# A nanobody against the S1 motif domain of exoribonuclease 2

The surface this nanobody covers is formed by strands and adjoining loops of the S1 motif domain of exoribonuclease 2 from Buchnera aphidicola subsp. Cinara cedri. It offers a strand with backbone available for hydrogen bonding, a lysine-bearing loop, and a patch of isoleucines and tyrosines.

Target sequence: KKKYQANIIDISKGGIKARLLKTGAYIFIPVTYIHKIRHELNLNSEKGIIYIKNKIYYKVSDIIIVSLLKINNGNKKIIATMI

Starting nanobody: QVQLVESGGGLVQAGGSLRLSCAASGRTSSIQFMGWYRQAPGKQRELVAAILGPPYTEYGDFVKGRFTISRGNAKNTVYLQMNSLSVEDTAVYYCAASFGDGDEVDFGDVSTYPYWGQGTQVTVSS

A model of the two together, with the target as the first chain:
């Protein structure tokens, strides 16, 4: 599966909003696609930080690697998953 | 623009360990990811490990948990800890770096990396 680089712009209860590194296209990673074990995952939207097992794991401005899952042509939203 | 210098290679007994280092100089703040490749005589250059934080790493299949790539605090140095070495690991090991400014990336494709070191020889004796 093709790998893509993106920059985290925002972290919310529903997941991660990011932009592809070169083109700047927005992508969204739903919370279910961030980490397989949900109770280990803690999203703090105020700080822009995601904790896994109580350690800082992702934060706003991080560059991440994702796979693209689908493009919704109606709203041009790209859904992605952590790999 | 970016210069890469490897160190830490040498002769080691099978079952032993080595730690390779790669120091980048020049426009190092623009480096998005770094990696290690190796080339044995008569073989093609192959991916050993790549790192882009936090905390994406990728390893060649032959590594099987024996090697660990890490990045220094200043992010202009990368290390390769090689454990449980065997004769098949004998090769020249090259450090590689990319600005990584594209959307799509293939860590196993040599064309992904415009910057390369001169390589350091690792020789594993039985």

Residues are numbered sequentially along each chain, without an antibody numbering scheme. All structures and changes in binding described here are computed, and none is measured.

In the starting model, the binder's CDR3 runs along target K3, Y4 and Q5 and reaches the target loop from L21 to T23. In CDR2, binder L52 rests against target I63 and I65, binder P55 and Y56 lie near the same patch, and binder E58 forms a salt bridge with target K3. Each mutant carries edits to the binder and is compared with its parent, the best design so far, called the incumbent.

## 1. P54->Y and Y56->W

With P54->Y and Y56->W in CDR2, predicted affinity decreases. Binder P54 has no persistent partner, whereas Y56 lies against target K3 and I65. The mutant cannot be placed reliably on the target, so its contacts are unknown. The larger rings may crowd the interface, or the loop may miss its rigid proline.

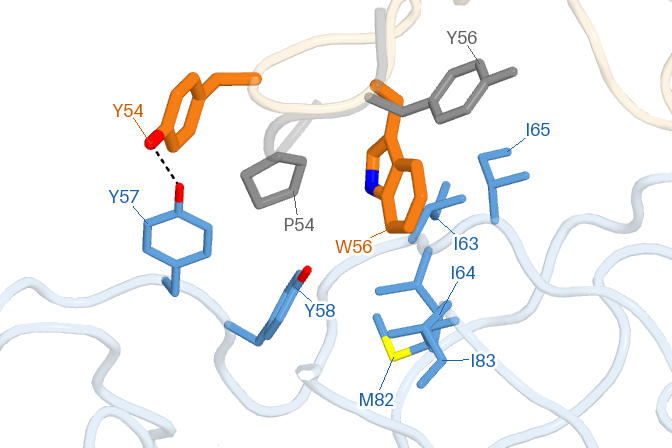
Binder edits P54->Y and Y56->W, with old side chains in gray, new ones in orange, and target residues including Y57, I63, I65 and I83 in blue. Dashes in these pictures mark polar contacts in a single prediction; some don't hold up in repeat predictions, and the text doesn't count them.

## 2. V105->I

The CDR3 edit V105->I makes predicted binding weaker. Binder V105 pairs its backbone with that of target K3 and fits its side chain against target K3 and Q5. Isoleucine is just one carbon larger, which suggests a tight space, although the mutant's position is too uncertain to show a clash.

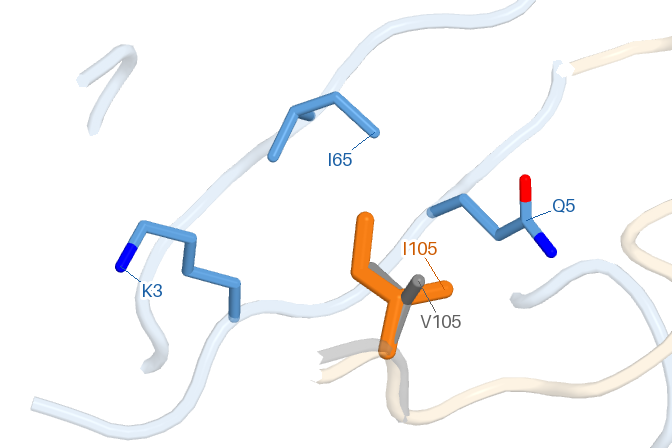
Binder edit V105->I beside target K3, Q5 and I65.

## 3. D101->Y and E104->Y

Combining D101->Y with E104->Y decreases predicted affinity sharply. Binder D101 only grazes target Q5, L21 and K22, while E104 rests on target K2 and Y4. No dependable arrangement emerges for the mutant. Exchanging two acids for bulky neutral rings plausibly sacrifices attraction to this lysine-rich surface.

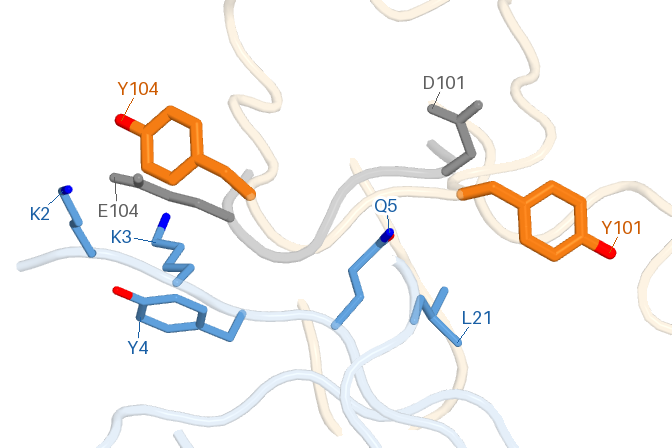
Binder edits D101->Y and E104->Y with target K2, K3, Y4, Q5 and L21.

## 4. F33->Y and E104->L

For F33->Y with E104->L, predicted binding is much weaker. Binder F33, in CDR1, has only a glancing contact with target Q5. Leucine could in principle cover target K2 and Y4 as binder E104 does, but it offers the lysine no opposite charge. The mutant's placement is unresolved, and the added hydroxyl at binder position 33 may also contribute.

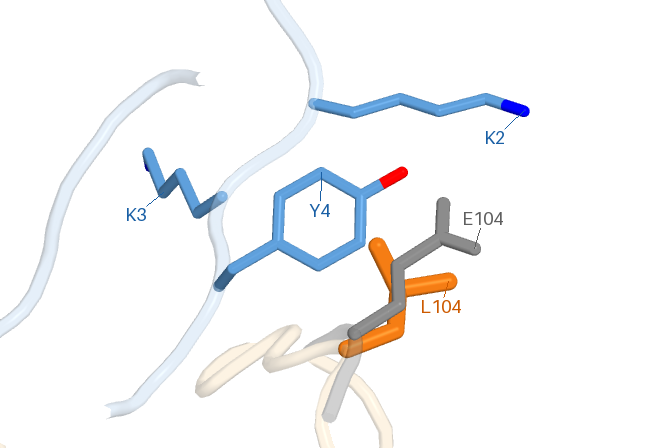
Binder edit E104->L near target K2, K3 and Y4.

## 5. G102->L and D103->S

Together, G102->L and D103->S greatly decrease predicted affinity. The backbone of binder G102 hydrogen-bonds to target Q5. Binder D103 pairs with the backbone of that glutamine and also bonds to the backbone of target L21, K22 and T23. Serine, shorter and uncharged, probably cannot sustain this network, but the edits are not separated and the mutant has no trustworthy bound model.

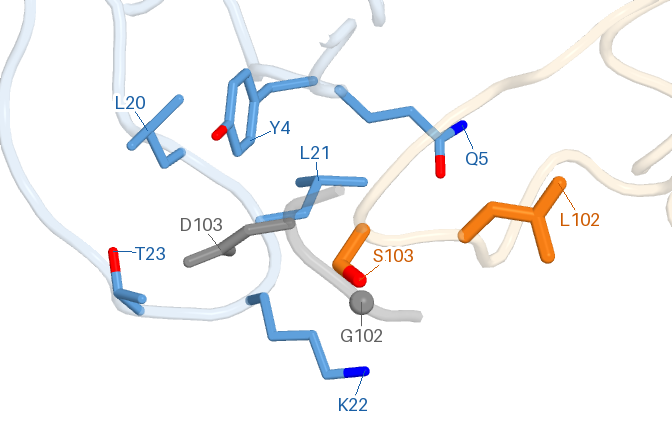
Binder edits G102->L and D103->S with target Y4, Q5 and L20 through T23.

## 6. G102->P

On its own, G102->P leaves predicted binding far weaker. Glycine allows unusual backbone angles, whereas proline restricts them and lacks an amide hydrogen. Either property could disturb the stretch of CDR3 backbone that bonds to target Q5. This remains an inference, since the mutant's position is uncertain.

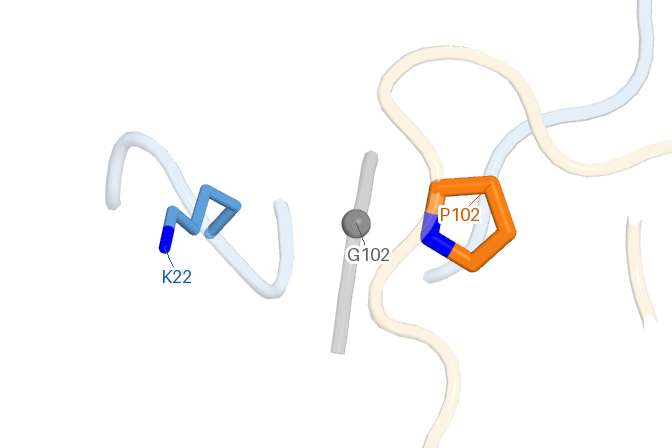
Binder edit G102->P, laid onto the incumbent's pose, near target K22.

## 7. P55->G and E104->I

The pair P55->G and E104->I brings a large decrease in predicted affinity. In the incumbent, binder P55 leans on target Y57; the mutant's contacts cannot be assigned. Glycine removes that ring and may loosen CDR2, while isoleucine removes the charge near target K2. Every replacement of binder E104 so far fares badly, though always alongside another edit.

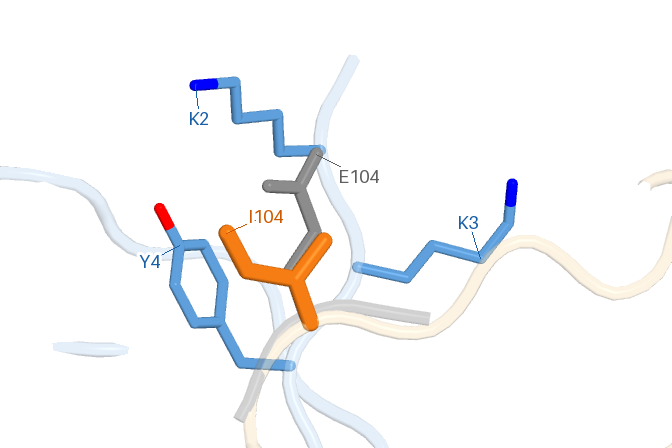
Binder edit E104->I beside target K2, K3 and Y4.

## 8. F99->R and G102->N

With F99->R and G102->N, predicted affinity increases, and both edits pass into the new incumbent. The contacts do not explain the gain: binder position 99 has no lasting partner before or after, and N102 keeps the backbone hydrogen bond to target Q5. Asparagine adopts glycine-like backbone angles more readily than leucine or proline, which may be why it is accepted. Either edit could supply the benefit.

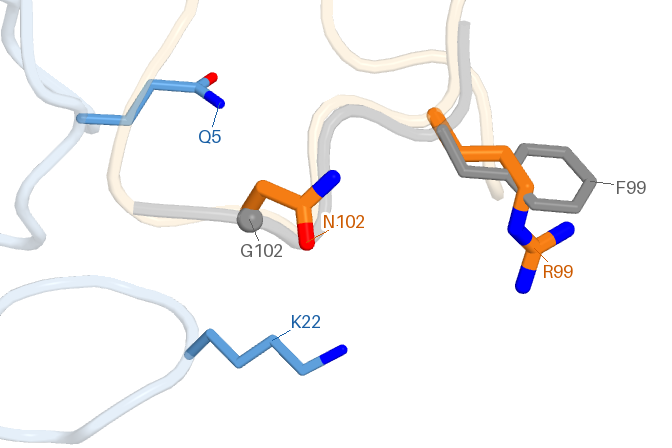
Binder edits F99->R and G102->N with target Q5 and K22.

## 9. D103->L

The single edit D103->L makes predicted binding much weaker than that of the new incumbent. Leucine resembles aspartate in shape, but its side chain cannot accept hydrogen bonds from the target loop at L21 to T23. The mutant finds no well-defined position, consistent with the loss of a polar anchor.

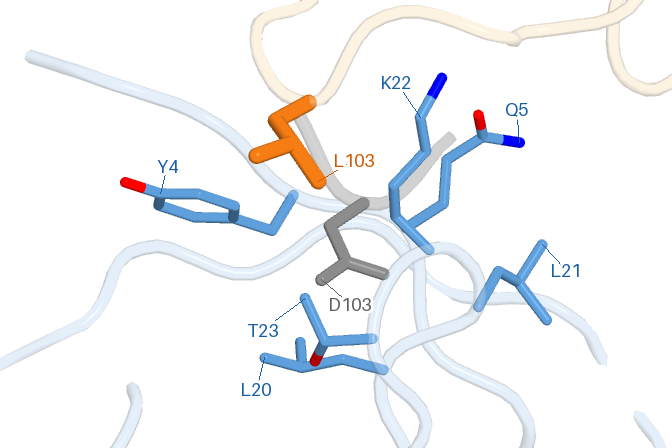
Binder edit D103->L among target Y4, Q5 and L20 through T23.

## 10. G100->A

After G100->A, predicted affinity decreases steeply. Binder G100 makes a backbone hydrogen bond to target Q5; alanine loses it and touches target I63 instead. The added methyl group appears to shift the loop, trading a well-aligned polar bond for a small nonpolar contact.

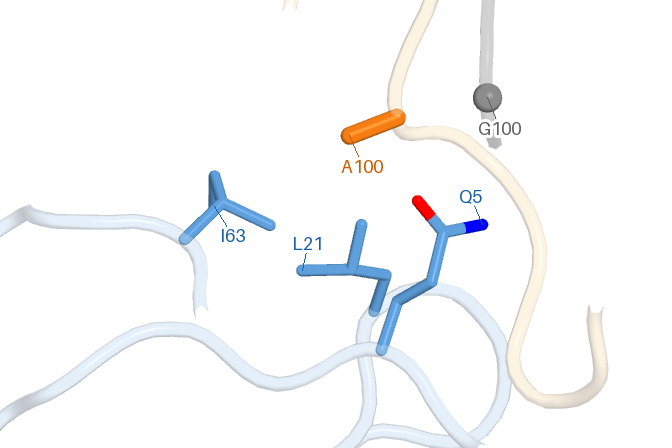
Binder edit G100->A with target Q5, L21 and I63.

## 11. Y56->I and F107->M

The mutant carrying Y56->I and F107->M has far weaker predicted binding. In the incumbent, binder Y56 covers target I65 and I83, and binder F107 meets target K3 and I65. Both replacements are hydrophobic, so the broad, flat shape of one or both rings may be what matters. The new contacts are too uncertain to describe.

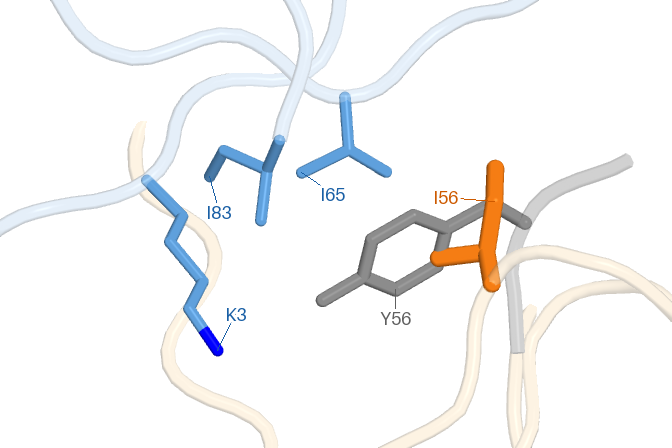
Binder edit Y56->I near target K3, I65 and I83.

## 12. P114->D

With P114->D, predicted binding is stronger, and this mutant becomes the incumbent, retaining R99 and N102. Neither proline nor aspartate at this CDR3 position holds a stable contact with the target. Elsewhere, however, binder D101 gains a salt bridge to target K22. The effect is presumably indirect, perhaps through a change in loop shape or added negative charge near a basic domain.

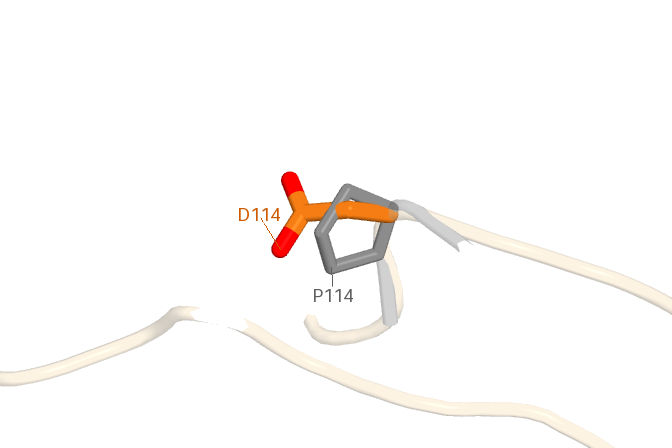
Binder edit P114->D, with no target residue close enough to be drawn.

## 13. L52->Y and D101->L

When L52->Y accompanies D101->L, predicted affinity decreases. Binder Y52 keeps the leucine's contacts with target Q5, I63 and I65 and adds a hydrogen bond to Q5, but binder Q32 loses its own bond to that residue. Binder L101 only brushes target Q5 and K22, giving up the salt bridge, while binder G100 gains a backbone bond to K22. The new bonds apparently do not repay the losses.

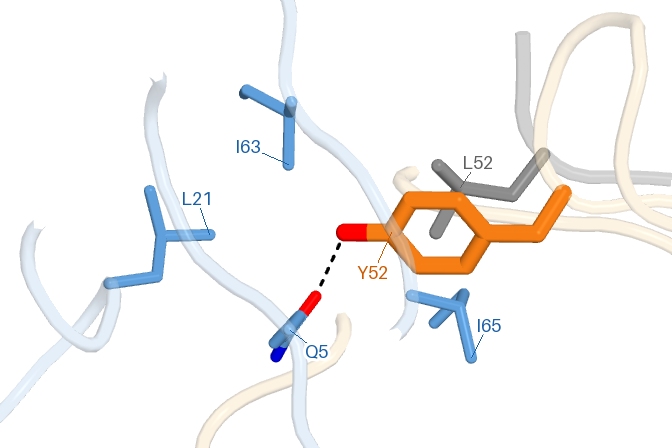
Binder edit L52->Y with target Q5, L21, I63 and I65.

## 14. Y56->W and E58->Q

Pairing Y56->W with E58->Q makes predicted binding much weaker. Glutamine cannot reproduce the salt bridge from binder E58 to target K3, and tryptophan may fit target I65 and I83 less well than tyrosine. Both mutants containing W56 lose ground and lack a reliable bound model, but neither isolates that edit.

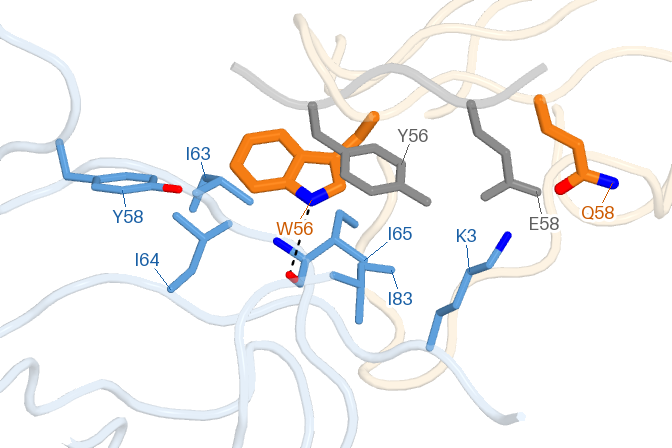
Binder edits Y56->W and E58->Q with target residues including K3, I63, I65 and I83.

## 15. L52->D

The edit L52->D leaves predicted affinity essentially unchanged, and the incumbent keeps its leucine. Aspartate still touches target I65 but no longer Q5 or I63. Binder Q32 also loses its bond to target Q5, and binder F107 its contact with target K3. The contacts do not explain why these losses cost so little.

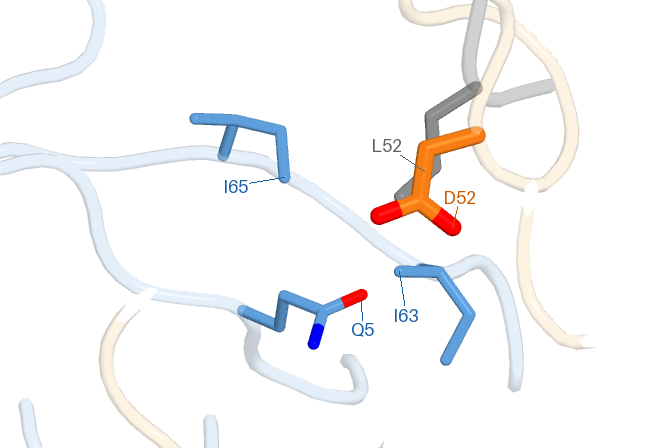
Binder edit L52->D beside target Q5, I63 and I65.

## 16. L52->T and F107->W

With L52->T and F107->W, predicted affinity decreases greatly. Binder T52 scarcely reaches target I65, while W107 meets target K3 and I65 as phenylalanine does. The links from binder Q32, P55 and D101 to target Q5, Y57 and K22, respectively, all disappear. Since binder position 52 tolerates aspartate, the larger ring may be displacing the binder, although the branched threonine could also be responsible.

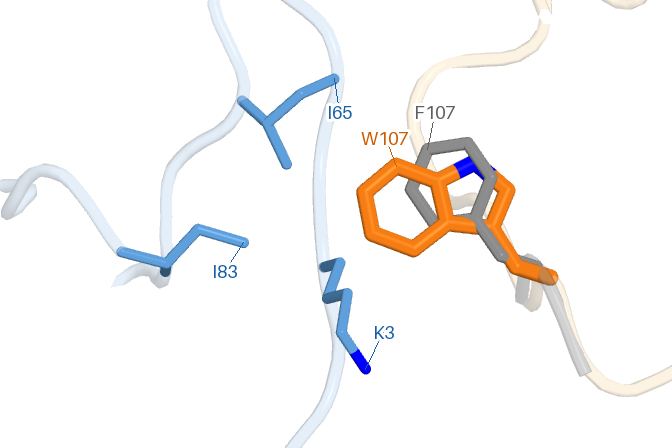
Binder edit F107->W near target K3, I65 and I83.

## 17. D103->L

Made in the incumbent that now carries D114, D103->L again gives far weaker predicted binding. Here binder D103 nestles against target Y4, L20, K22 and T23 and keeps its hydrogen bonds to the loop, whereas the mutant cannot be positioned with confidence. The incumbent's added salt bridge to target K22 evidently does not make this aspartate dispensable.

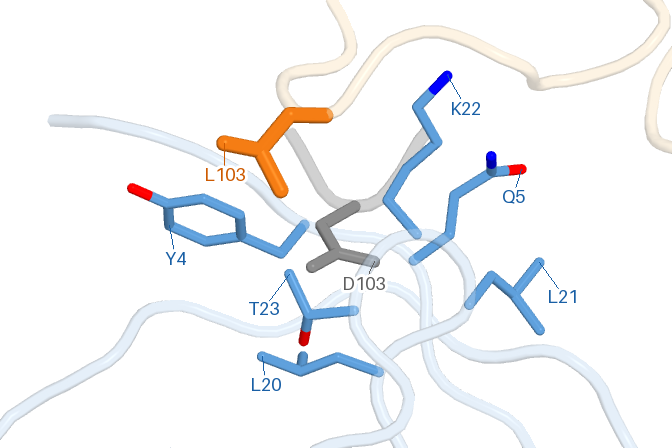
Binder edit D103->L with target Y4, Q5, L20, L21, K22 and T23.

## 18. Q32->F

The CDR1 edit Q32->F decreases predicted affinity sharply. Phenylalanine exchanges the hydrogen bond to target Q5 for contact with target L21. Binder L52 also parts from target I63, and the salt bridge between binder D101 and target K22 breaks. Because mutant 15 loses the same hydrogen bond at little cost, disruption by the bulky ring seems the likelier cause.

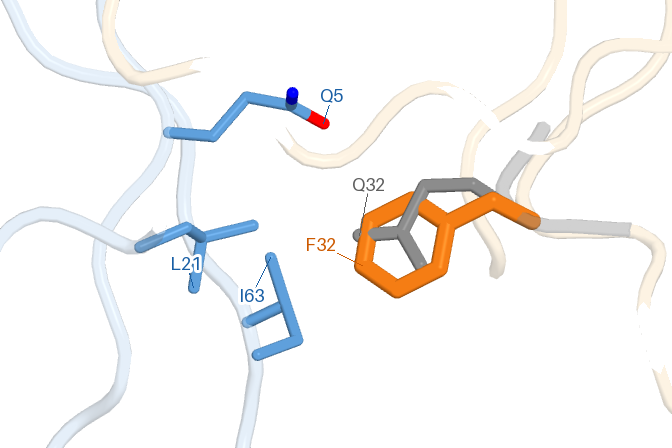
Binder edit Q32->F beside target Q5, L21 and I63.

## The best design and what the target asks of a binder

The best design is mutant 12, which carries F99->R, G102->N and P114->D. Its predicted binding is much stronger than that of the start, and its interface is modelled with moderate confidence.

Final nanobody: QVQLVESGGGLVQAGGSLRLSCAASGRTSSIQFMGWYRQAPGKQRELVAAILGPPYTEYGDFVKGRFTISRGNAKNTVYLQMNSLSVEDTAVYYCAASRGDNDEVDFGDVSTYDYWGQGTQVTVSS

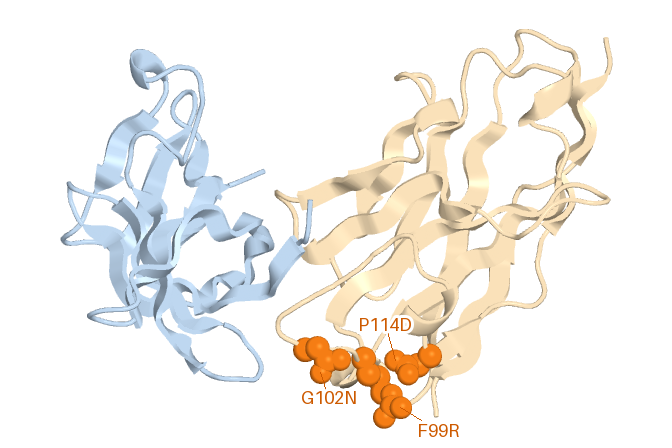
The whole final complex, with the target in pale blue, the binder in pale orange and side chains that differ from the start as orange spheres.

The predictions favor a CDR3 that pairs its backbone with target K3 and Q5 and presents an aspartate, binder D103, to the target loop from L21 to T23. Around that anchor they favor glycine at binder position 100, valine at 105, and asparagine or glycine at 102. Acidic side chains appear to suit the target's lysines, with binder E58 at target K3, binder D101 at target K22 and binder E104 near target K2, though this evidence comes largely from paired edits.

On the hydrophobic patch, the favored design keeps the rings of binder Y56 and F107 against target I65, and binder P55 against target Y57 and Y58, again on the evidence of paired edits. Binder position 52 accepts leucine or aspartate, while position 32 does better with a slender glutamine than with phenylalanine. Residues outside the interface can also help, as binder D114 shows.

The changes to avoid, according to the predictions, are extra bulk at binder positions 32, 100 and 105, proline at 102, and hydrophobic replacements for the acids of CDR3, most clearly D103.